# Mutating a minibinder against a bacterial NIPSNAP protein

The starting design is a helical minibinder of 65 residues that sits across helices and strands of its target, a bacterial NIPSNAP domain-containing protein. All structures and binding changes here are computational predictions, unconfirmed by measurement.

Target: MLQTIPGVAALPAAWASLRETTKLPGWGAERASAKETGGKEAEPGQASTAVYELRVYHAYEGKLDDLLRRFREHTVKLFEKHGIKNVAYWVPTDEPLKGKTLIYILEHPSREAATANWQAFRDDPEWQSARDKSEANGKLVEKVDSTFMALTDFSPRVG

Starting design: SLLLRALRSPENRRIFRRVVRKMERLARAEEAGNRAAAASVSFDEDEMPMKMFIEAYLRELAASN

Modelled complex:
């Protein structure tokens, strides 16, 4: 089952709202208007299910080693700090991706937690400092791919 | 919402504007069936989390209607 997000052009009012949001003070638009879902507790077997995230970082030419160093020295522990579980990290061994790419898998408690935990990670001054320092001589990562995945029932345990 | 909280930062607002433009380009390319144009849109390390936050926000808006 392929999950796709409707094209943003299919929601013109939503785009207009987003653009107006960029003109507001930084915290004036927060809303707690979401009605709780009627007190519905998640069914015991339907509570947050762990999800995995496949990440592919495409480094700029000559920047992979700096990227790996930042992960080794900072990013891996900062993920753990924010509830983002490290599963494994790989680099391709064959061309054309050799020397250009970092591939890794993360585990999140749920899809909703993933979004929240990425926010917390991104807003962490410790991460911001590490990122800025690592990029003093130029950005390291040209492109990031992210795919959220569920473990199949025939898979060995991960991690 | 998590997006609106993120937008309290001026740096995040700059990234947000750039990502919205990219997402609009991507949406137009996809609606036009222009695969080359769609493939030319990419998101870097600062942009990908923002894209995720925007997608979550848009999903909330669609669900609220």
């Amino acid at each position: 089952m392929l999950q796709t997000i409707p094209g943003v052009a299919a929601l013109p009012a939503a785009w207009a709202s987003l653009r107006e949001t960029t003109k507001l003070p930084g915290w004036g638009a927060e809303r707690a208007s979401a009605k709780e879902t009627g007190g519905k507790e998640a069914e015991p077997g339907q509570a947050s299910t762990a999800v995995y995230e496949l990440r592919v970082y495409h480094a700029y030419e000559g920047k992979l080693d700096d990227l790996l160093r930042r992960f080794r020295e900072h990013t891996v522990k900062l993920f753990e700090k924010h509830g983002i579980k490290n599963v494994a990290y790989w680099v391709p061994t064959d061309e054309p991706l050799k020397g250009k790419t970092l591939i890794y898998i993360l585990e999140h408690p749920s899809r909703e937690a993933a979004t929240a935990n990425w926010q917390a990670f991104r807003d962490d001054p410790e991460w911001q400092s590490a990122r800025d320092k690592s990029e003093a001589n130029g950005k390291l990562v040209e492109k990031v791919d992210s795919t959220f995945m569920a473990l199949t029932d025939f898979s060995p345990r991960v991690g | 919402s998590l997006l609106l909280r993120a937008l309290r930062s001026p740096e995040n607002r700059r990234i947000f504007r750039r990502v919205v433009r990219k997402m609009e380009r991507l949406a137009r390319a996809e609606e036009a069936g222009n695969r080359a144009a769609a493939a030319s849109v990419s998101f870097d390390e600062d942009e990908m989390p923002m894209k995720m936050f925007i997608e979550a926000y848009l999903r909330e808006l669609a669900a609220s209607n």

The binder's helix 2 rests on target W15, L18 and T22, while a loop forms a backbone hydrogen bond with target V144. Helix 4 begins with acidic residues that pair with target R70, R131 and K139, then lays hydrophobic side chains against target W118, F148 and W15.

## Design 1: A36E

What does a glutamate in helix 3 do?

Result: It ranks about level with the start, which remains the current lead. Neither side chain has a steady target partner. The binder shifts, gaining a salt bridge from its E11 to target R131 among other changes, without clear benefit.

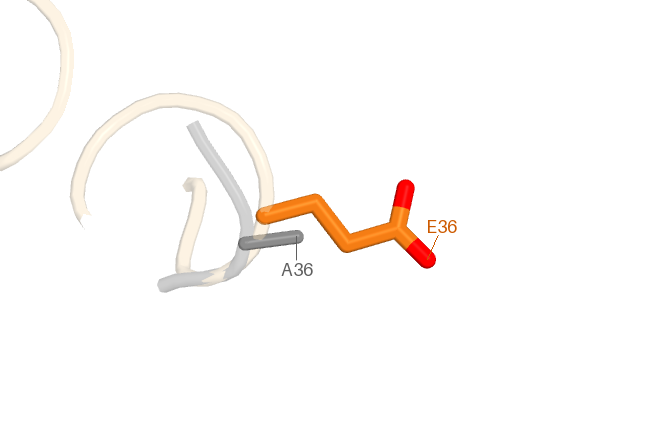
A36E with the old binder laid onto the new pose, old side chain gray and new orange; target residues, blue elsewhere, are too distant to draw. Only one of the repeated predictions is pictured each time, with dashes for its possible hydrogen bonds; some don't hold up in repeat predictions, and the text doesn't count them.

## Design 2: M52Q

How does glutamine compare with methionine in helix 4?

Result: The calculation disfavors it. Methionine lies against target W118 and F148, aromatic rings that plausibly suit it better than a polar amide. The mutant cannot be placed reliably, so its contacts are unknown.

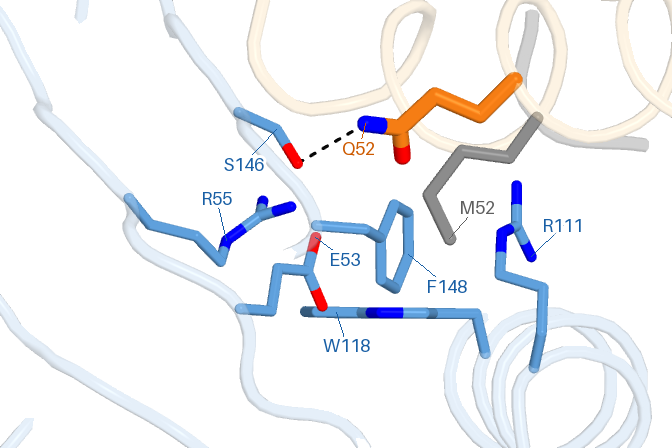
M52Q with target residues including W118, S146 and F148.

## Design 3: A36E+S42V+P49H

What if A36E comes with a loop valine and a helix 4 histidine?

Result: The trio ranks higher and becomes the current lead. Proline touched target R122; in a shifted pose, histidine also reaches target W118 and F121. Valine keeps serine's contact with target K143, and binder E36 still has no steady partner. Added ring packing may help, but neither P49H nor S42V is tested alone.

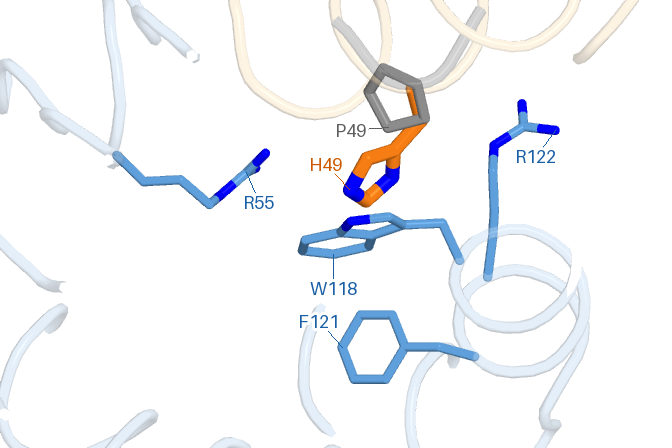
P49H with target R55, W118, F121 and R122.

## Design 4: L3I+E24D+E55F

How do mutations across helices 1, 2 and 4 fare together?

Result: They underperform the current lead in silico. Binder position 3 goes from grazing target L18 to resting on W15. The shorter aspartate trades a salt bridge with target R19 for a hydrogen bond to T21, and position 55 moves from target I5 to W27 and E30. The shifted binder also loses packing on target L18, F121 and F148, which may outweigh its gains.

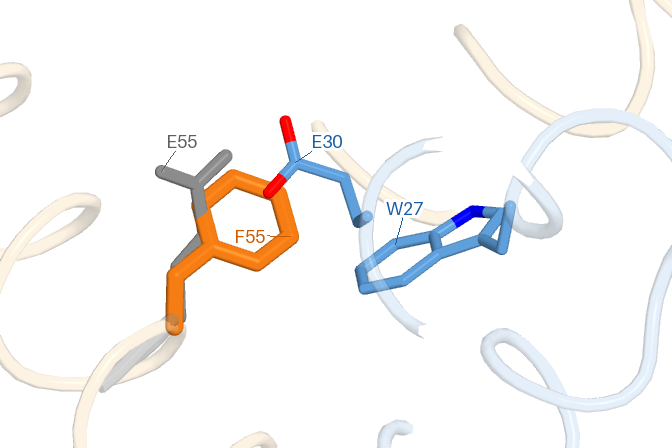
E55F with target W27 and E30, the old binder laid onto the new pose.

## Design 5: L61V

Does a smaller side chain late in helix 4 matter?

Result: The ranking hardly moves, and leucine stays. Both residues touch target A14, so either size appears adequate.

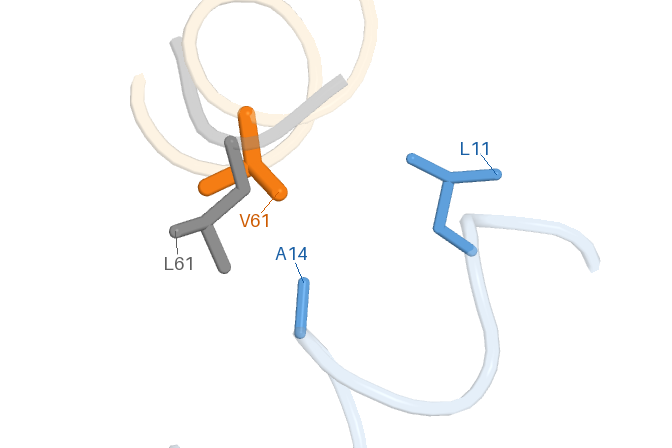
L61V with target L11 and A14.

## Design 6: F53L

What happens when leucine replaces a helix 4 phenylalanine?

Result: F53L is superior by the score and joins the current lead. Phenylalanine lay against target W118, Q119 and R122, whereas leucine only brushes T115 and Q119. The binder resettles, gaining packing on target W15, V141 and S146 while losing other contacts, including a salt bridge to R131. Less bulk here may let neighbors sit better.

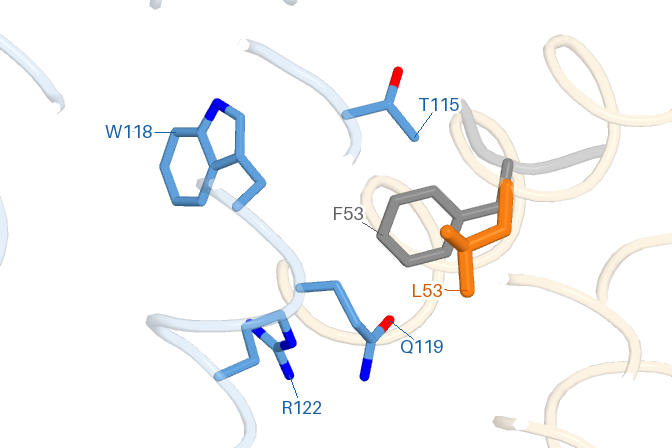
F53L with target T115, W118, Q119 and R122.

## Design 7: L2G

What does glycine do early in helix 1?

Result: It ranks lower. Leucine covered target T115 and A116, while glycine merely skims Q119 in a shifted pose. Lost packing and glycine's weak helix preference are both plausible causes.

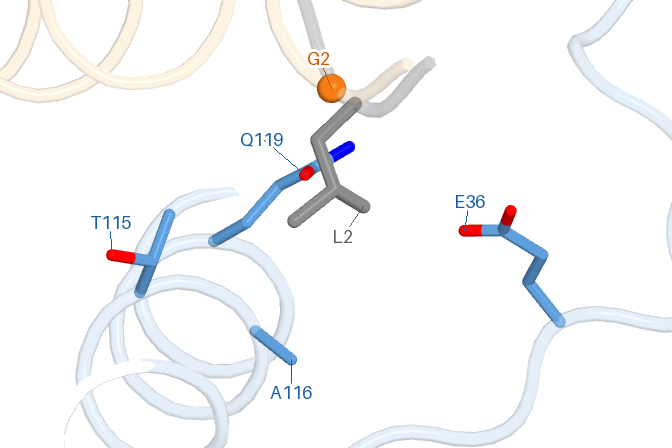
L2G with target E36, T115, A116 and Q119.

## Design 8: L53F+I54M+R59F

What if phenylalanine returns alongside two more helix 4 mutations?

Result: The calculation strongly disfavors this set. Binder F53 regains its contacts around target W118, and position 54 extends from target W15 to L18 as well. R59F removes a positive charge near target R111 but finds no steady partner. The pose moves, and binder D46 loses its salt bridge to target R122. Undoing F53L probably contributes, though its share is unknown.

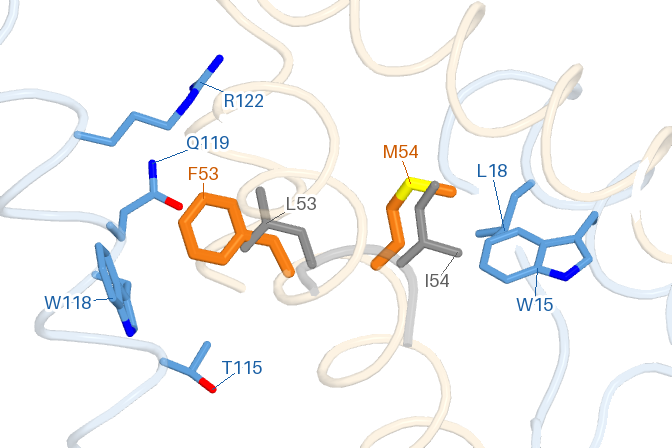
L53F+I54M with target residues including W15, L18, W118 and R122.

## Design 9: H49F+M52E+L53P

How does helix 4 respond to phenylalanine, glutamate and proline?

Result: The design is far inferior by the score. Position 49 gains target F121 and W127 but gives up a hydrogen bond to Q119. Position 52 keeps target W118 while losing T115 and F148, and proline only grazes Q119. A charge against an aromatic surface and a proline within a helix could each be costly.

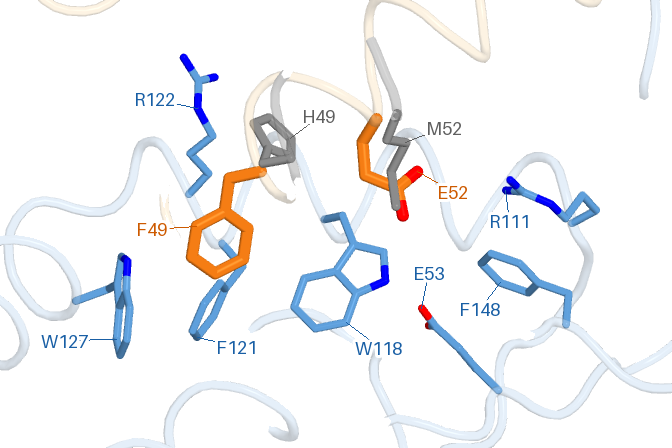
H49F+M52E with target residues including W118, F121, W127 and F148.

## Design 10: A39R

Does an arginine in helix 3 make a difference?

Result: It roughly ties with the current lead and is not kept. Neither residue holds a target contact, and some lost packing on target W15 elsewhere has little apparent effect.

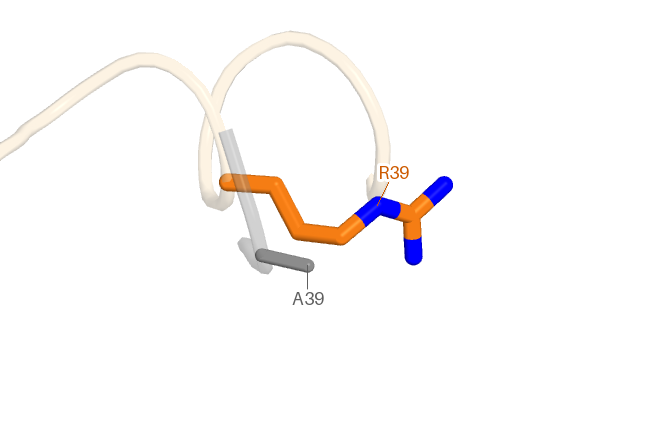
A39R, with no target residue near enough to draw.

## Design 11: F43L

What does leucine do in place of the loop's phenylalanine?

Result: The calculation has no clear preference, so phenylalanine stays. The hydrogen bond to target V144 survives a shift in pose. It joins backbone atoms, which probably explains the tolerance.

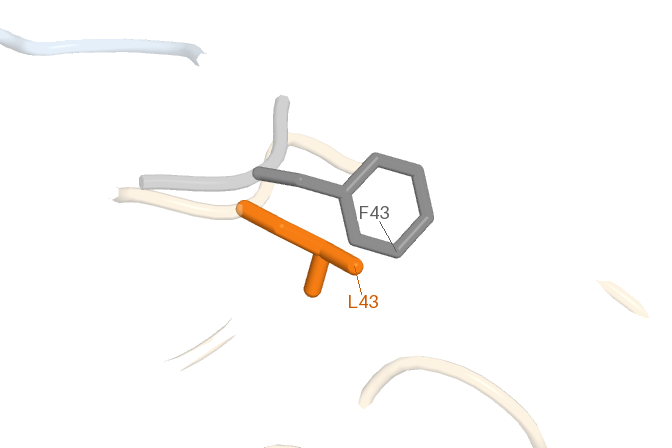
F43L, with no target residue close enough to show.

## Design 12: D46Y

How does tyrosine compare with aspartate early in helix 4?

Result: Tyrosine underperforms in silico. It leans on target R131 and hydrogen-bonds to E135, but aspartate's salt bridge with target R122 is gone. A negative charge seems better suited to these arginines.

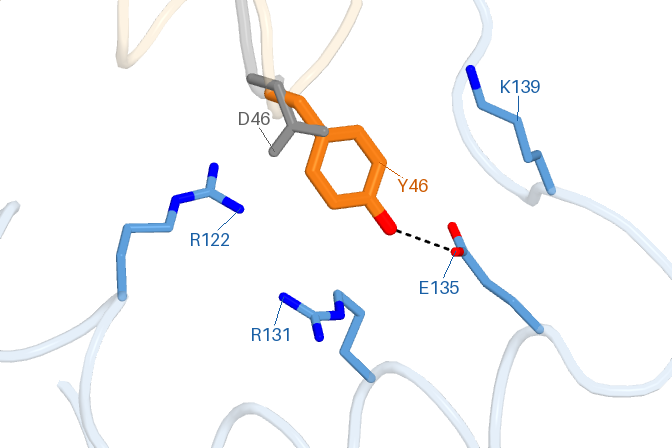
D46Y with target R122, R131, E135 and K139.

## Design 13: E24Q+M52Q+Y57L

What if M52Q has companions in helices 2 and 4?

Result: The combination ranks about the same, leaving the current lead unchanged. Position 24 keeps target W15 but loses its salt bridge with R19, and position 57 stays on target L18. Binder Q52 exchanges packing on target T115, W118 and F148 for a hydrogen bond to S146. That bond might offset the cost seen in design 2, but the companions and background differ too.

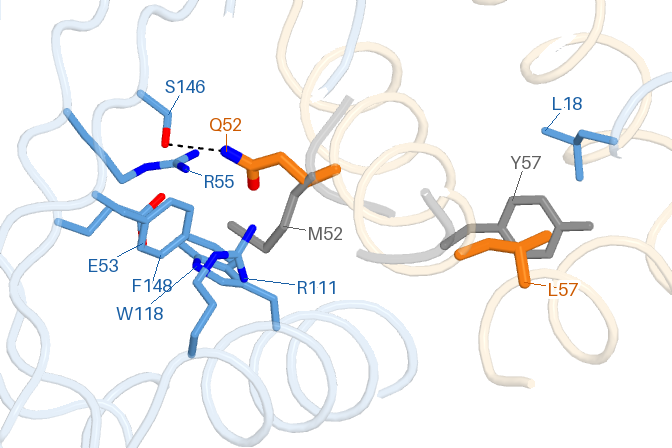
M52Q+Y57L with target residues including L18, W118, S146 and F148.

## Design 14: R8Y+E45I+L58M

What follows from tyrosine in helix 1 with isoleucine and methionine in helix 4?

Result: This design ranks far lower. Isoleucine preserves packing on target Y57, V141 and V144 but cannot make glutamate's salt bridge to R70. Position 8 swaps target A32 for R31 and adds a hydrogen bond to the G28 backbone, while position 58 swaps target W15 for L11. The broken salt bridge is a likely culprit, though it is not isolated.

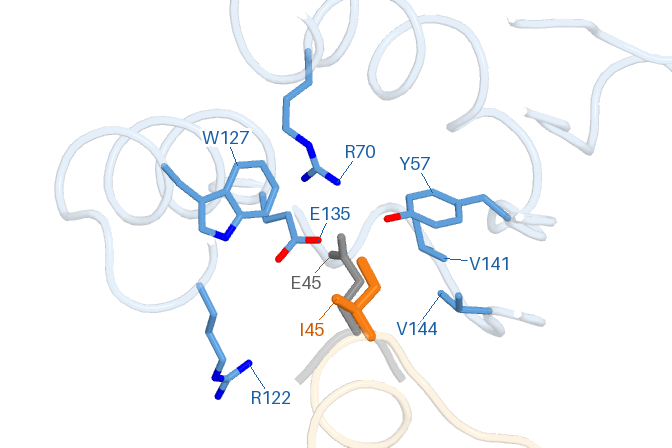
E45I with target residues including Y57, R70, V141 and V144.

## Design 15: E47D

Does shortening an acidic side chain in helix 4 matter?

Result: The calculation favors E47D, making this the current lead. Neither acid steadily touches the target, so direct contacts do not explain it. Neighboring binder D46 regains its salt bridge to target R131, suggesting an indirect effect.

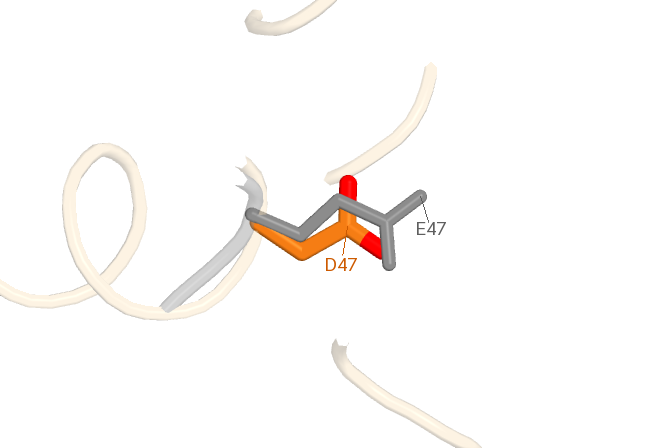
E47D, with no target residue within drawing range.

## Design 16: R13E

What does a charge reversal in helix 2 do?

Result: The ranking is essentially unchanged, and arginine stays. Both side chains rest on target W27 despite a shift in pose, so this contact seems indifferent to the sign of the charge.

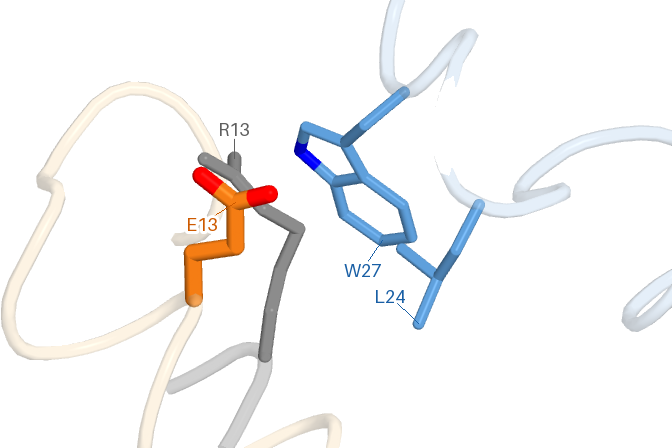
R13E with target L24 and W27.

## The final design: A36E+S42V+E47D+P49H+F53L

Design 15 is the best overall. It ranks far higher than the start, and its interface is predicted with confidence.

Final sequence: SLLLRALRSPENRRIFRRVVRKMERLARAEEAGNREAAASVVFDEDDMHMKMLIEAYLRELAASN

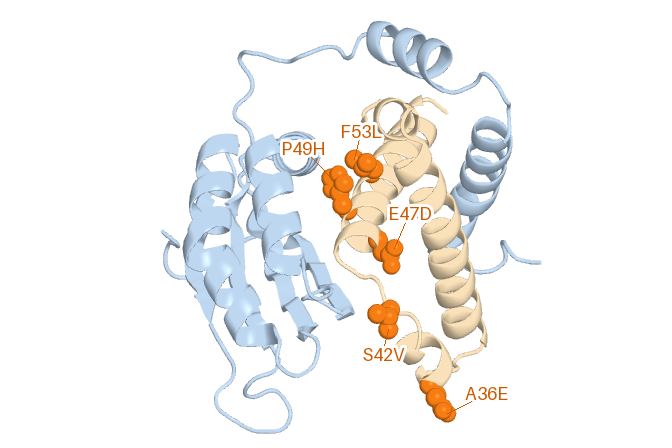
The final complex, with the target pale blue, the binder pale orange and side chains that differ from the start as orange spheres.

## What this target wants

The predictions favor an acidic patch facing the target's basic residues: binder D44 with target K139, E45 with target R70, and D46 with target R122 and R131. Position 46 has the most direct support, and aspartate is preferred to glutamate beside it at 47. The backbone bond from position 43 to target V144 accepts phenylalanine or leucine.

Packing carries much of the rest. Binder L2 covers target T115 and A116, while binder F16, M23, Y57 and L58 meet the surface around target W15 and L18. Near target W118, the favored arrangement is histidine at 49 (introduced only in combination), methionine at 52 and leucine rather than phenylalanine at 53.

The calculations argue against glycine at binder position 2 and tyrosine at 46, and tolerate glutamine at 52 in only one of two settings. With less certainty, since these mutations came in groups, they also suggest avoiding the loss of the acid at 45, a charge at 52 and proline at 53.